Mutating an antibody Fv against a DUF3006 family protein

Our target was a DUF3006 family protein from Halobacteriales: MIPDGRYVAVVDRIEDGLAAVIPESDDEALEELLVDPEALPQPARHADAVLDIVVADGELSEATYDAEETERRKETTQSRFDRLSKRPPKDEEDDEES

The starting antibody Fv was: VH: EVQLQQSGAEIVRSGASVKLSCAASGFIPPFFTFHWVKQRPEQGLEWIGWILLVNGSTAYAPKFQGKATMTADTSSNTAYLQLSRLTSEDTAVYFCNGKNLSARSRGKQYWGQGTTLTVSS VL: DVLMTQTPLSLPVSLGDQASISCRSSQSLVDNNGFSTVEWYLQKPGQSPKLLIYKVSNRASGVPDRFSGSGSGTDFTLKISRVEAEDLGVYYCFQRGDDSYTFGGGTKLEIK

Computed backbone of the complex, before any changes:
Amino acid sequence: MIPDGRYVAVVDRIEDGLAAVIPESDDEALEELLVDPEALPQPARHADAVLDIVVADGELSEATYDAEETERRKETTQSRFDRLSKRPPKDEEDDEES
Amino acid sequence: EVQLQQSGAEIVRSGASVKLSCAASGFIPPFFTFHWVKQRPEQGLEWIGWILLVNGSTAYAPKFQGKATMTADTSSNTAYLQLSRLTSEDTAVYFCNGKNLSARSRGKQYWGQGTTLTVSS
Amino acid sequence: DVLMTQTPLSLPVSLGDQASISCRSSQSLVDNNGFSTVEWYLQKPGQSPKLLIYKVSNRASGVPDRFSGSGSGTDFTLKISRVEAEDLGVYYCFQRGDDSYTFGGGTKLEIK
């Protein structure tokens, strides 16, 4: 059970009507939260969206989309993926330089 | 280990309705979905839809909207597929497929044995 | 609705051959949501389908490493490096999108 509190979290996936939200912790692996996607802000209903969340009684009680951090991580991840990945890089035409 | 048991074969007249069932046994996690899949004789697979056990939310393939109605009963861990206004096009084997949506269960699915539906005129 | 077009429809092989099955989607499966994905299934005669590959390239539990999946955008491939008799049957690709999911038409892997 996830302790009550505030966390930075990431949307890992949405599948079959549930969103998996993974709280981040410096020292411990925390369990994922499986929630109705409607409990997330609409702009955050995508993979790798960064959220500021409140957990109460082991459940998600509030979620706020951190668009700035999401974009910062997206740029960093794309750079690492391009250098290290055995997969093809994302298509540059989608919406980005690099 | 989850096991899925589907209801027995059905022979039903054209124009009628039928309700098929898929009962899950074993330890059923709260975030479990059932999918329904149709396979006509000697043909491929068609996805009908999914139903989320915990809250009954659904999604349907466009072809099956108005034809199929999925429900679920959390007290018995059973999903139902109702097919209405049956025609010969509905003659098929219907499979149920279950998934635990937790990250621990990725790559695991559970399949029922299939239910044969025959629509007679 | 996303169409999944599989080729070939029938793939005769000798045991030990490499086999390659293609699936093309009518829309790109990489989008702003990031959640659309491709799975591969095997159905043997008289049996329910079995999951082989999820999320494009991950093998399901118990699937031998001679099976591999790859692809992106609209083009996806399942490869079997050395076909064994237990691999014979019909292979389906499957897309999981936001609102609706779709199977490909199937590819029958059979002995020459």

The site centered on target Arg13 through Leu18, where two strands flank a short loop carrying Asp16. Heavy-chain Thr33 and His35 and light-chain Tyr101 hydrogen-bonded to that aspartate, while light-chain Arg96 formed salt bridges with it and target Glu15. The heavy chain also reached target Glu32 and Leu34, and the light chain reached target His46 and Ala47.

Every structure and every effect on binding here came from computation rather than experiment. Residues are numbered sequentially along each chain, and the template means the best design so far.

Design 1. Heavy-chain F31A with light-chain G34Y was predicted to be strongly beneficial. Heavy-chain Phe31 had rested against target Leu18 and Leu34, which the alanine only grazed. Light-chain Gly34 had brushed target Ala47, and the tyrosine found no lasting partner. No new contact explained the gain, though removing bulk may have helped the surfaces fit. This became the template.

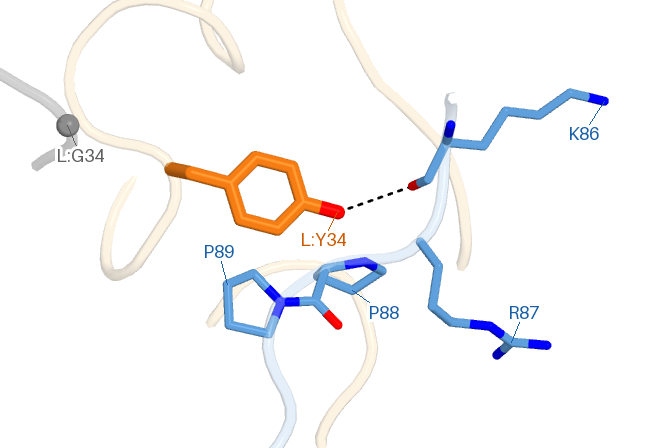
Light-chain G34Y with target Lys86 to Pro89, the old binder overlaid on the new pose; close-ups show old side chains in gray, new ones in orange and target residues in blue. In every panel, a dashed line is a polar contact in that particular model; the discussion ignores those that don't recur across predictions.

Design 2. With heavy-chain L52I and S102I, predicted affinity fell sharply. Heavy-chain Leu52 had leaned on target Leu18, and heavy-chain Ser102 had lightly touched target Arg13, Glu32 and Leu34. The variant could not be placed reliably, leaving no new contacts to read. Isoleucine branches close to the backbone and may have fitted poorly at either position. The template stayed.

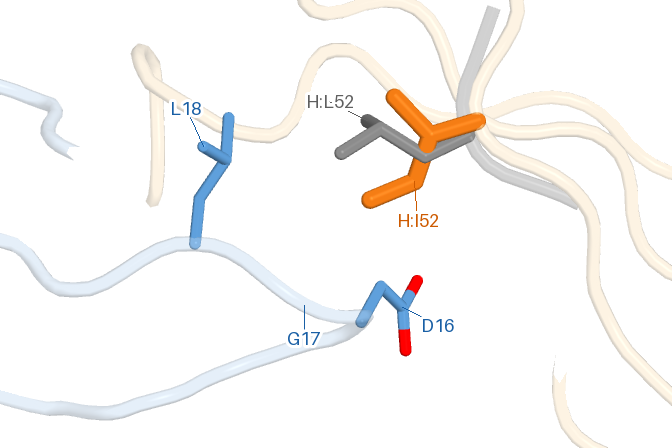
Heavy-chain L52I, overlaid on the earlier design's pose, with target Asp16, Gly17 and Leu18.

Design 3. Heavy-chain S102Y and A103R, together with light-chain N32S, made the antibody more likely to bind, by the model. In the third heavy-chain loop, Tyr102 lay against target Glu32 and Leu34, which serine had only skimmed. Its neighbor Arg103 kept alanine's backbone hydrogen bond to target Glu32 and added packing there. Light-chain position 32 had no stable contact before or after, but the pose shifted and light-chain Tyr34 met target Ile14. Fuller coverage of the target plausibly helped, and all three mutations entered the template.

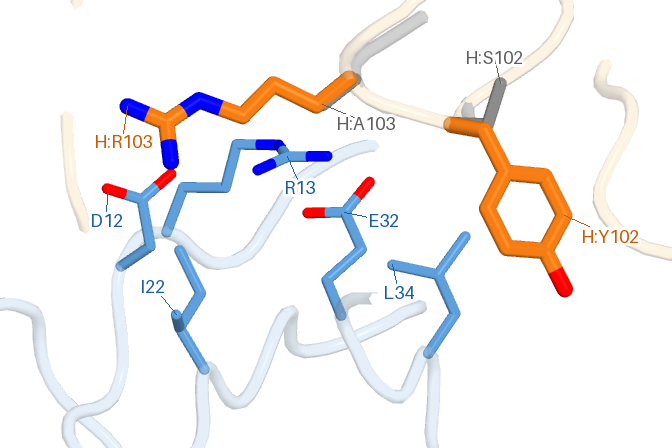
Heavy-chain S102Y and A103R with target Arg13, Ile22, Glu32 and Leu34.

Design 4. Pairing heavy-chain Y102F with light-chain F35W lowered predicted affinity. Heavy-chain Phe102 preserved the tyrosine's packing against target Glu32 and Leu34. Light-chain Phe35, however, had sat against target Arg13, whereas tryptophan merely grazed target Ile14, and light-chain Tyr34 lost its contact with that isoleucine. The larger ring may have disturbed this patch, although the missing hydroxyl could also have mattered. Neither mutation was kept.

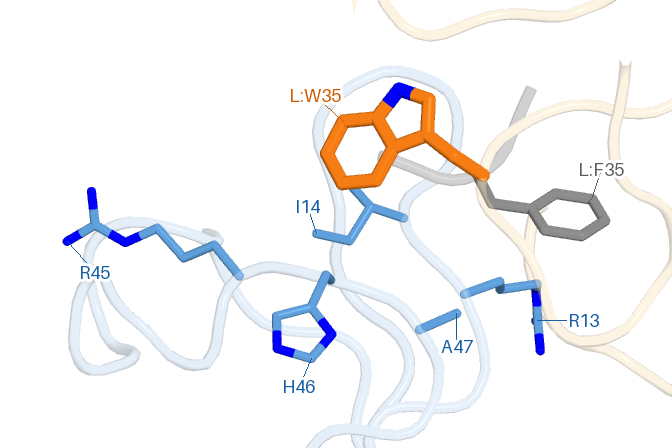
Light-chain F35W with target Arg13, Ile14, His46 and Ala47.

Design 5. Heavy-chain R103S plus light-chain R96K was predicted to be deleterious. The serine retained the backbone hydrogen bond to target Glu32 and traded packing for another hydrogen bond. The lysine still engaged target Glu15 but lost the salt bridge to target Asp16. Arginine's broad charged group may span two carboxylates more readily, though either mutation could have carried the cost. Both were dropped.

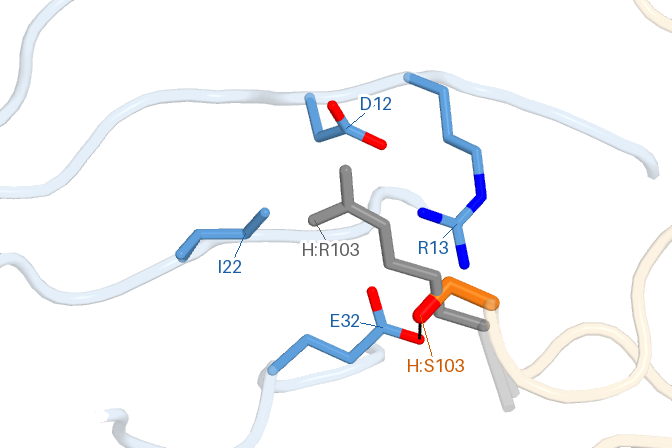
Heavy-chain R103S with target Asp12, Arg13, Ile22 and Glu32.

Design 6. Predicted affinity rose with heavy-chain T33S alone. Serine, like threonine, hydrogen-bonded to target Asp16 and packed against it. The pose shifted, and heavy-chain Leu101 lost its packing with target Leu18, so the contacts offered no obvious explanation. Perhaps shedding a methyl group while keeping the hydroxyl eased the fit around the aspartate. This became the template.

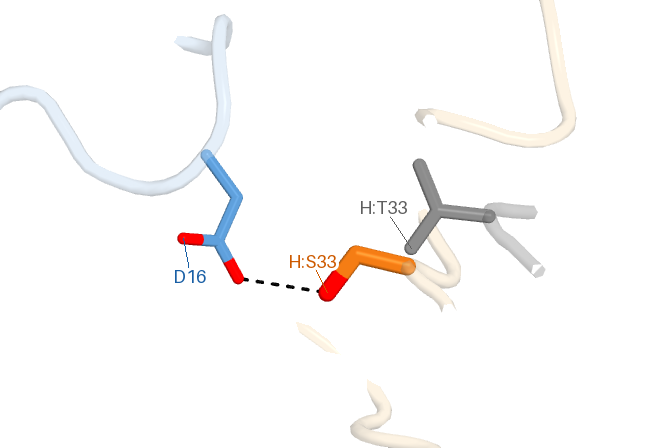
Heavy-chain T33S with target Asp16.

Design 7. Light-chain F35Y was predicted to be neutral. In the current template, the phenylalanine contacted target Arg13, Ile14, His46 and Ala47. Tyrosine, in an altered pose, kept only target Ile14, so a smaller footprint did not necessarily mean a poorer prediction. The template retained phenylalanine.

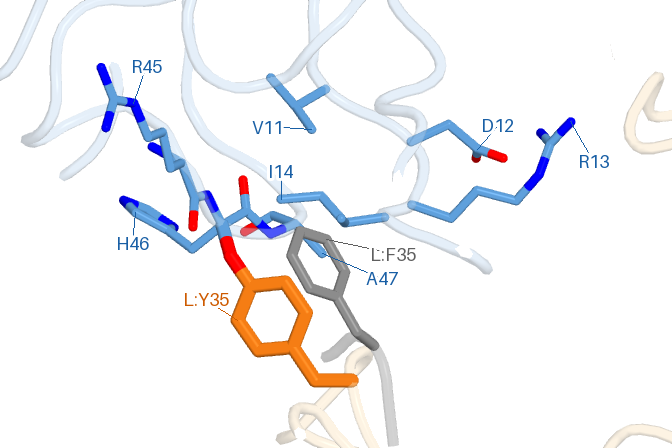
Light-chain F35Y with target Arg13, Ile14, His46 and Ala47.

Design 8. Combining heavy-chain L101Y and R103N with light-chain S61P left the antibody far less likely to bind, by the model. Heavy-chain Leu101 had made a backbone hydrogen bond to target Arg13 and nestled against target Glu15 and Asp16. Heavy-chain Arg103 had held target Glu32, while light-chain Ser61 had no regular partner. No dependable pose emerged. Disruption of the third heavy-chain loop was one possible cause, and the template stood.

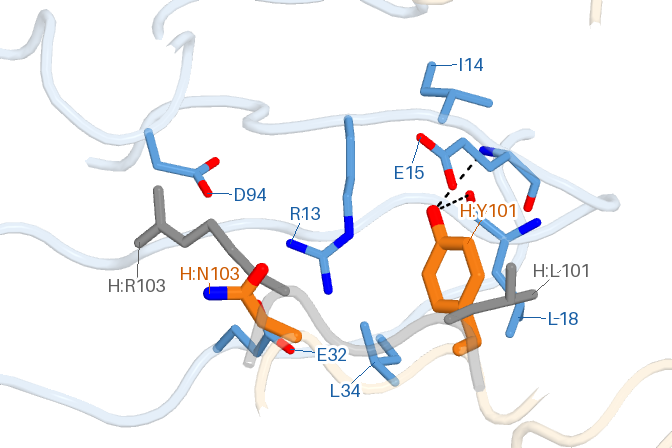
Heavy-chain L101Y and R103N with target Arg13, Glu15, Leu18, Glu32 and Leu34.

Design 9. Heavy-chain R103P and light-chain Y34G brought a large fall in predicted affinity. As the pose moved, proline lost the backbone hydrogen bond to target Glu32 and scarcely reached that residue. Glycine gave up the tyrosine's contact, which in this template was with target Ala47. Proline lacks an amide hydrogen and restricts the backbone, which could explain the missing bond. Neither mutation went forward.

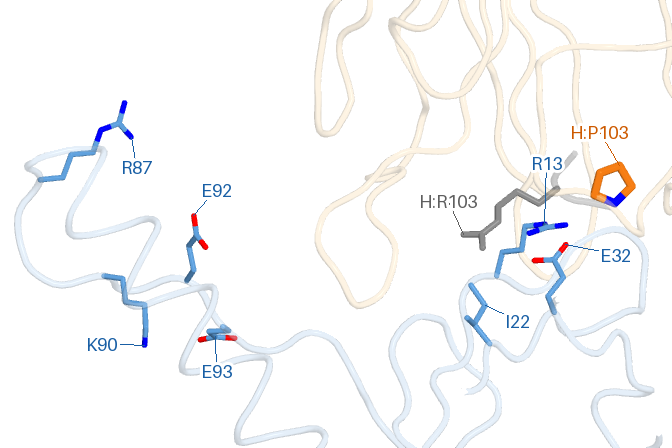
Heavy-chain R103P with target Arg13, Ile22 and Glu32.

Design 10. Light-chain S61A left predicted affinity about level. Although the pose shifted, neither serine nor alanine at this position in the second light-chain loop engaged the target consistently. The template was unchanged.

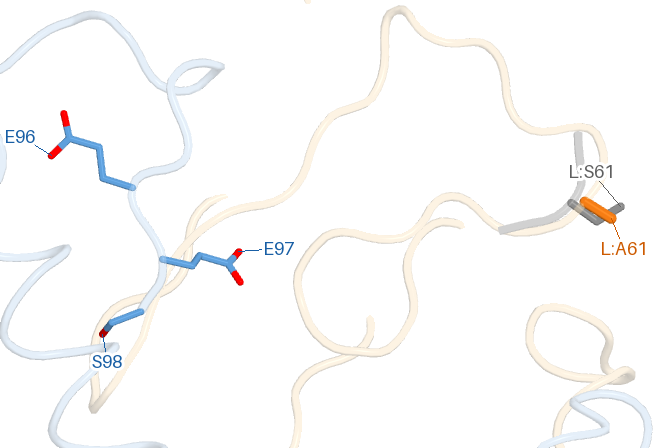
Light-chain S61A with target Glu96, Glu97 and Ser98.

Design 11. The model rated heavy-chain R103T with light-chain Y34I less likely to bind. In a shifted pose, threonine kept the backbone bond to target Glu32 and added hydrogen bonds to target Arg13 and Glu32, but lacked arginine's packing. Isoleucine lost the tyrosine's contact with target Ala47. As in design 5, extra hydrogen bonding apparently did not offset what was removed, and the template remained.

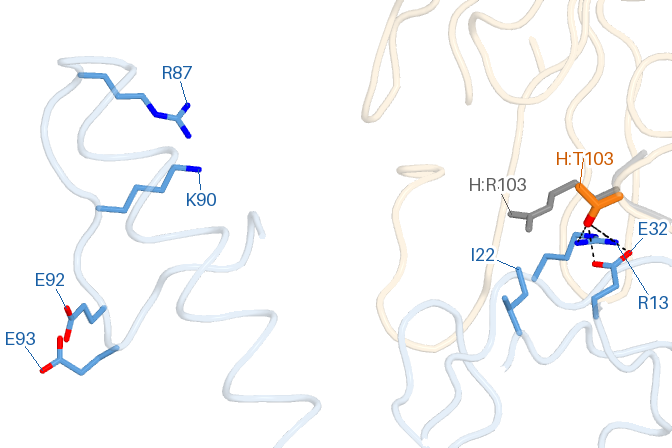
Heavy-chain R103T with target Arg13, Ile22 and Glu32.

Design 12. Heavy-chain A31L was predicted to be strongly deleterious. Leucine pressed against target Leu18 and Leu34, which alanine had only brushed, and light-chain Tyr101 gained a hydrogen bond to the backbone of target Asp16. Why would added contacts hurt? The pose also moved, so bulk here may have pushed the antibody out of a better overall fit. That reading agreed with the removal of phenylalanine in design 1. Alanine stayed.

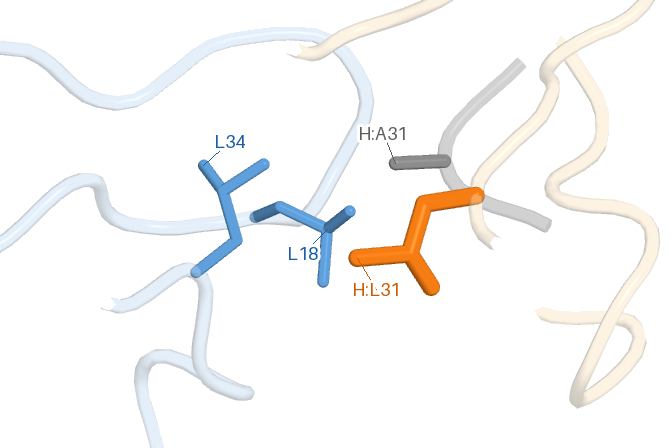
Heavy-chain A31L with target Leu18 and Leu34.

Design 13. With light-chain R59K, binding was about equally likely, by the model. The pose changed, but the mutation preserved the positive charge, and neither side chain had a lasting target contact. The template kept arginine.

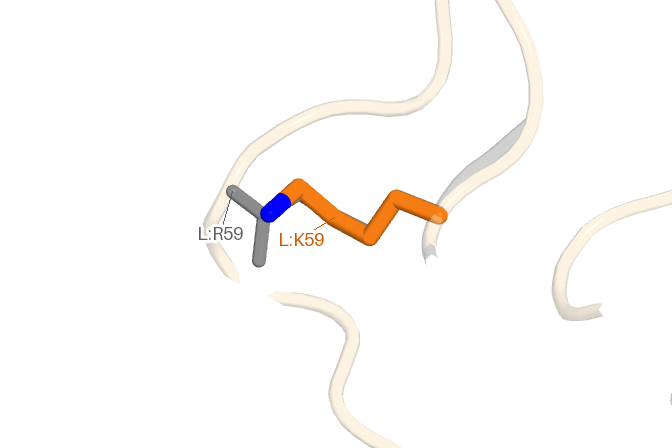
Light-chain R59K, the old binder overlaid on the new pose, with no target residue near enough to draw.

Design 14. Light-chain Y54S, S61A and R96Y together reduced predicted affinity. Light-chain positions 54, in the framework, and 61 made no stable target contact in either form. In the shifted pose, light-chain Tyr96 packed against target Glu15 and hydrogen-bonded to it, but arginine's salt bridges to target Glu15 and Asp16 were gone. Losing positive charge beside this acidic pair seemed the likeliest cause. None of the mutations was retained.

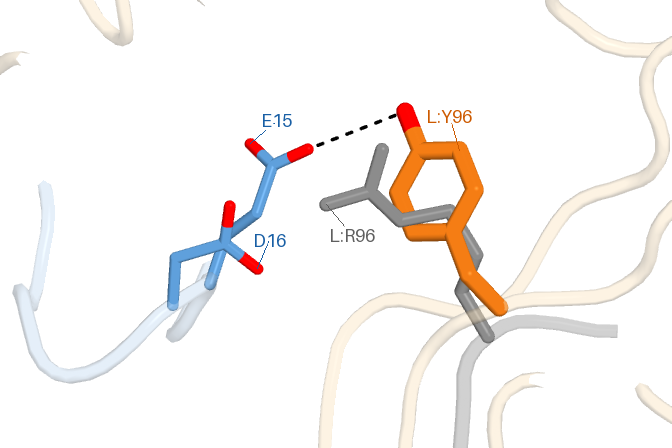
Light-chain R96Y with target Glu15 and Asp16.

Design 15. Heavy-chain L52F with L101I was predicted to be highly deleterious. Heavy-chain Leu52 had contacted target Leu18, and heavy-chain Leu101 had engaged target Arg13, Glu15 and Asp16. The model found no trustworthy placement for the variant. Both replacements were hydrophobic, suggesting that shape mattered at one or both positions. The template stayed.

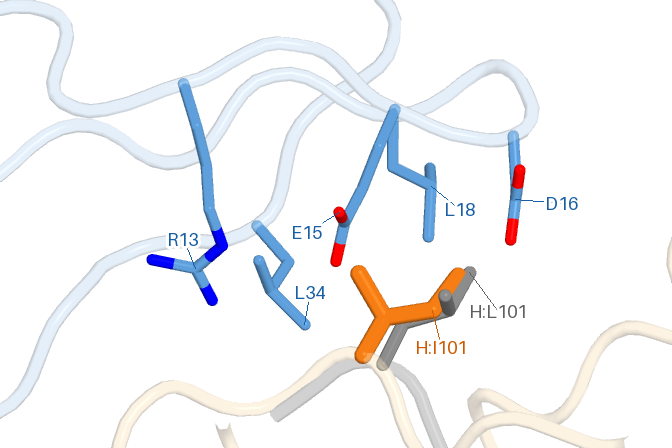
Heavy-chain L101I with target Arg13, Glu15, Asp16 and Leu18.

The best overall was design 6, carrying heavy-chain F31A, T33S, S102Y and A103R and light-chain N32S and G34Y. Its predicted affinity was far above the starting antibody's, and its interface was modeled with moderate confidence.

Its sequence was: VH: EVQLQQSGAEIVRSGASVKLSCAASGFIPPAFSFHWVKQRPEQGLEWIGWILLVNGSTAYAPKFQGKATMTADTSSNTAYLQLSRLTSEDTAVYFCNGKNLYRRSRGKQYWGQGTTLTVSS VL: DVLMTQTPLSLPVSLGDQASISCRSSQSLVDSNYFSTVEWYLQKPGQSPKLLIYKVSNRASGVPDRFSGSGSGTDFTLKISRVEAEDLGVYYCFQRGDDSYTFGGGTKLEIK

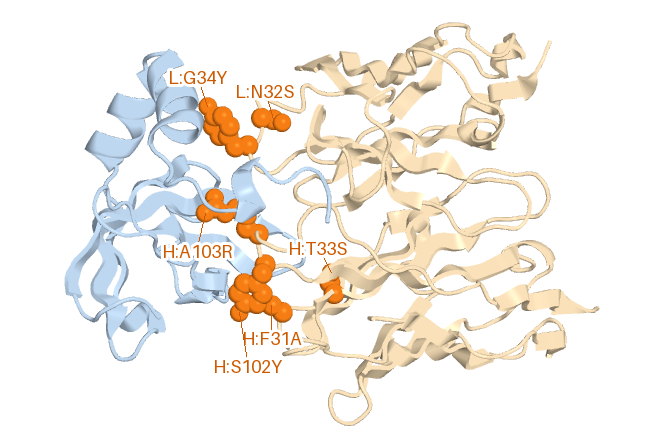
The final complex, with the target in pale blue, the antibody in pale orange and side chains that differ from the start as orange spheres.

So what did this target want? At the center, the predictions favored hydrogen-bond donors around target Asp16: heavy-chain His35, light-chain Tyr101, and serine over threonine at heavy-chain position 33. Heavy-chain Trp50, never varied, covered target Asp16 and Gly17. Arginine appeared preferable at light-chain position 96, where it bridged target Glu15 and Asp16.

Around that center, the favored heavy chain had a small residue at 31, leucines at 52 and 101, and tyrosine at 102 and arginine at 103 covering the patch at target Glu32 and Leu34. The favored light chain had tyrosine at 34 against target Ala47, and phenylalanine or tyrosine at 35 against target Ile14.

The predictions argued most directly against bulk at heavy-chain position 31. They also disfavored designs that replaced those heavy-chain leucines, put proline or short polar residues at heavy-chain 103, removed light-chain Tyr34 or Arg96, or put tryptophan at light-chain 35. Those mutations came only in combinations, so their individual costs remained uncertain.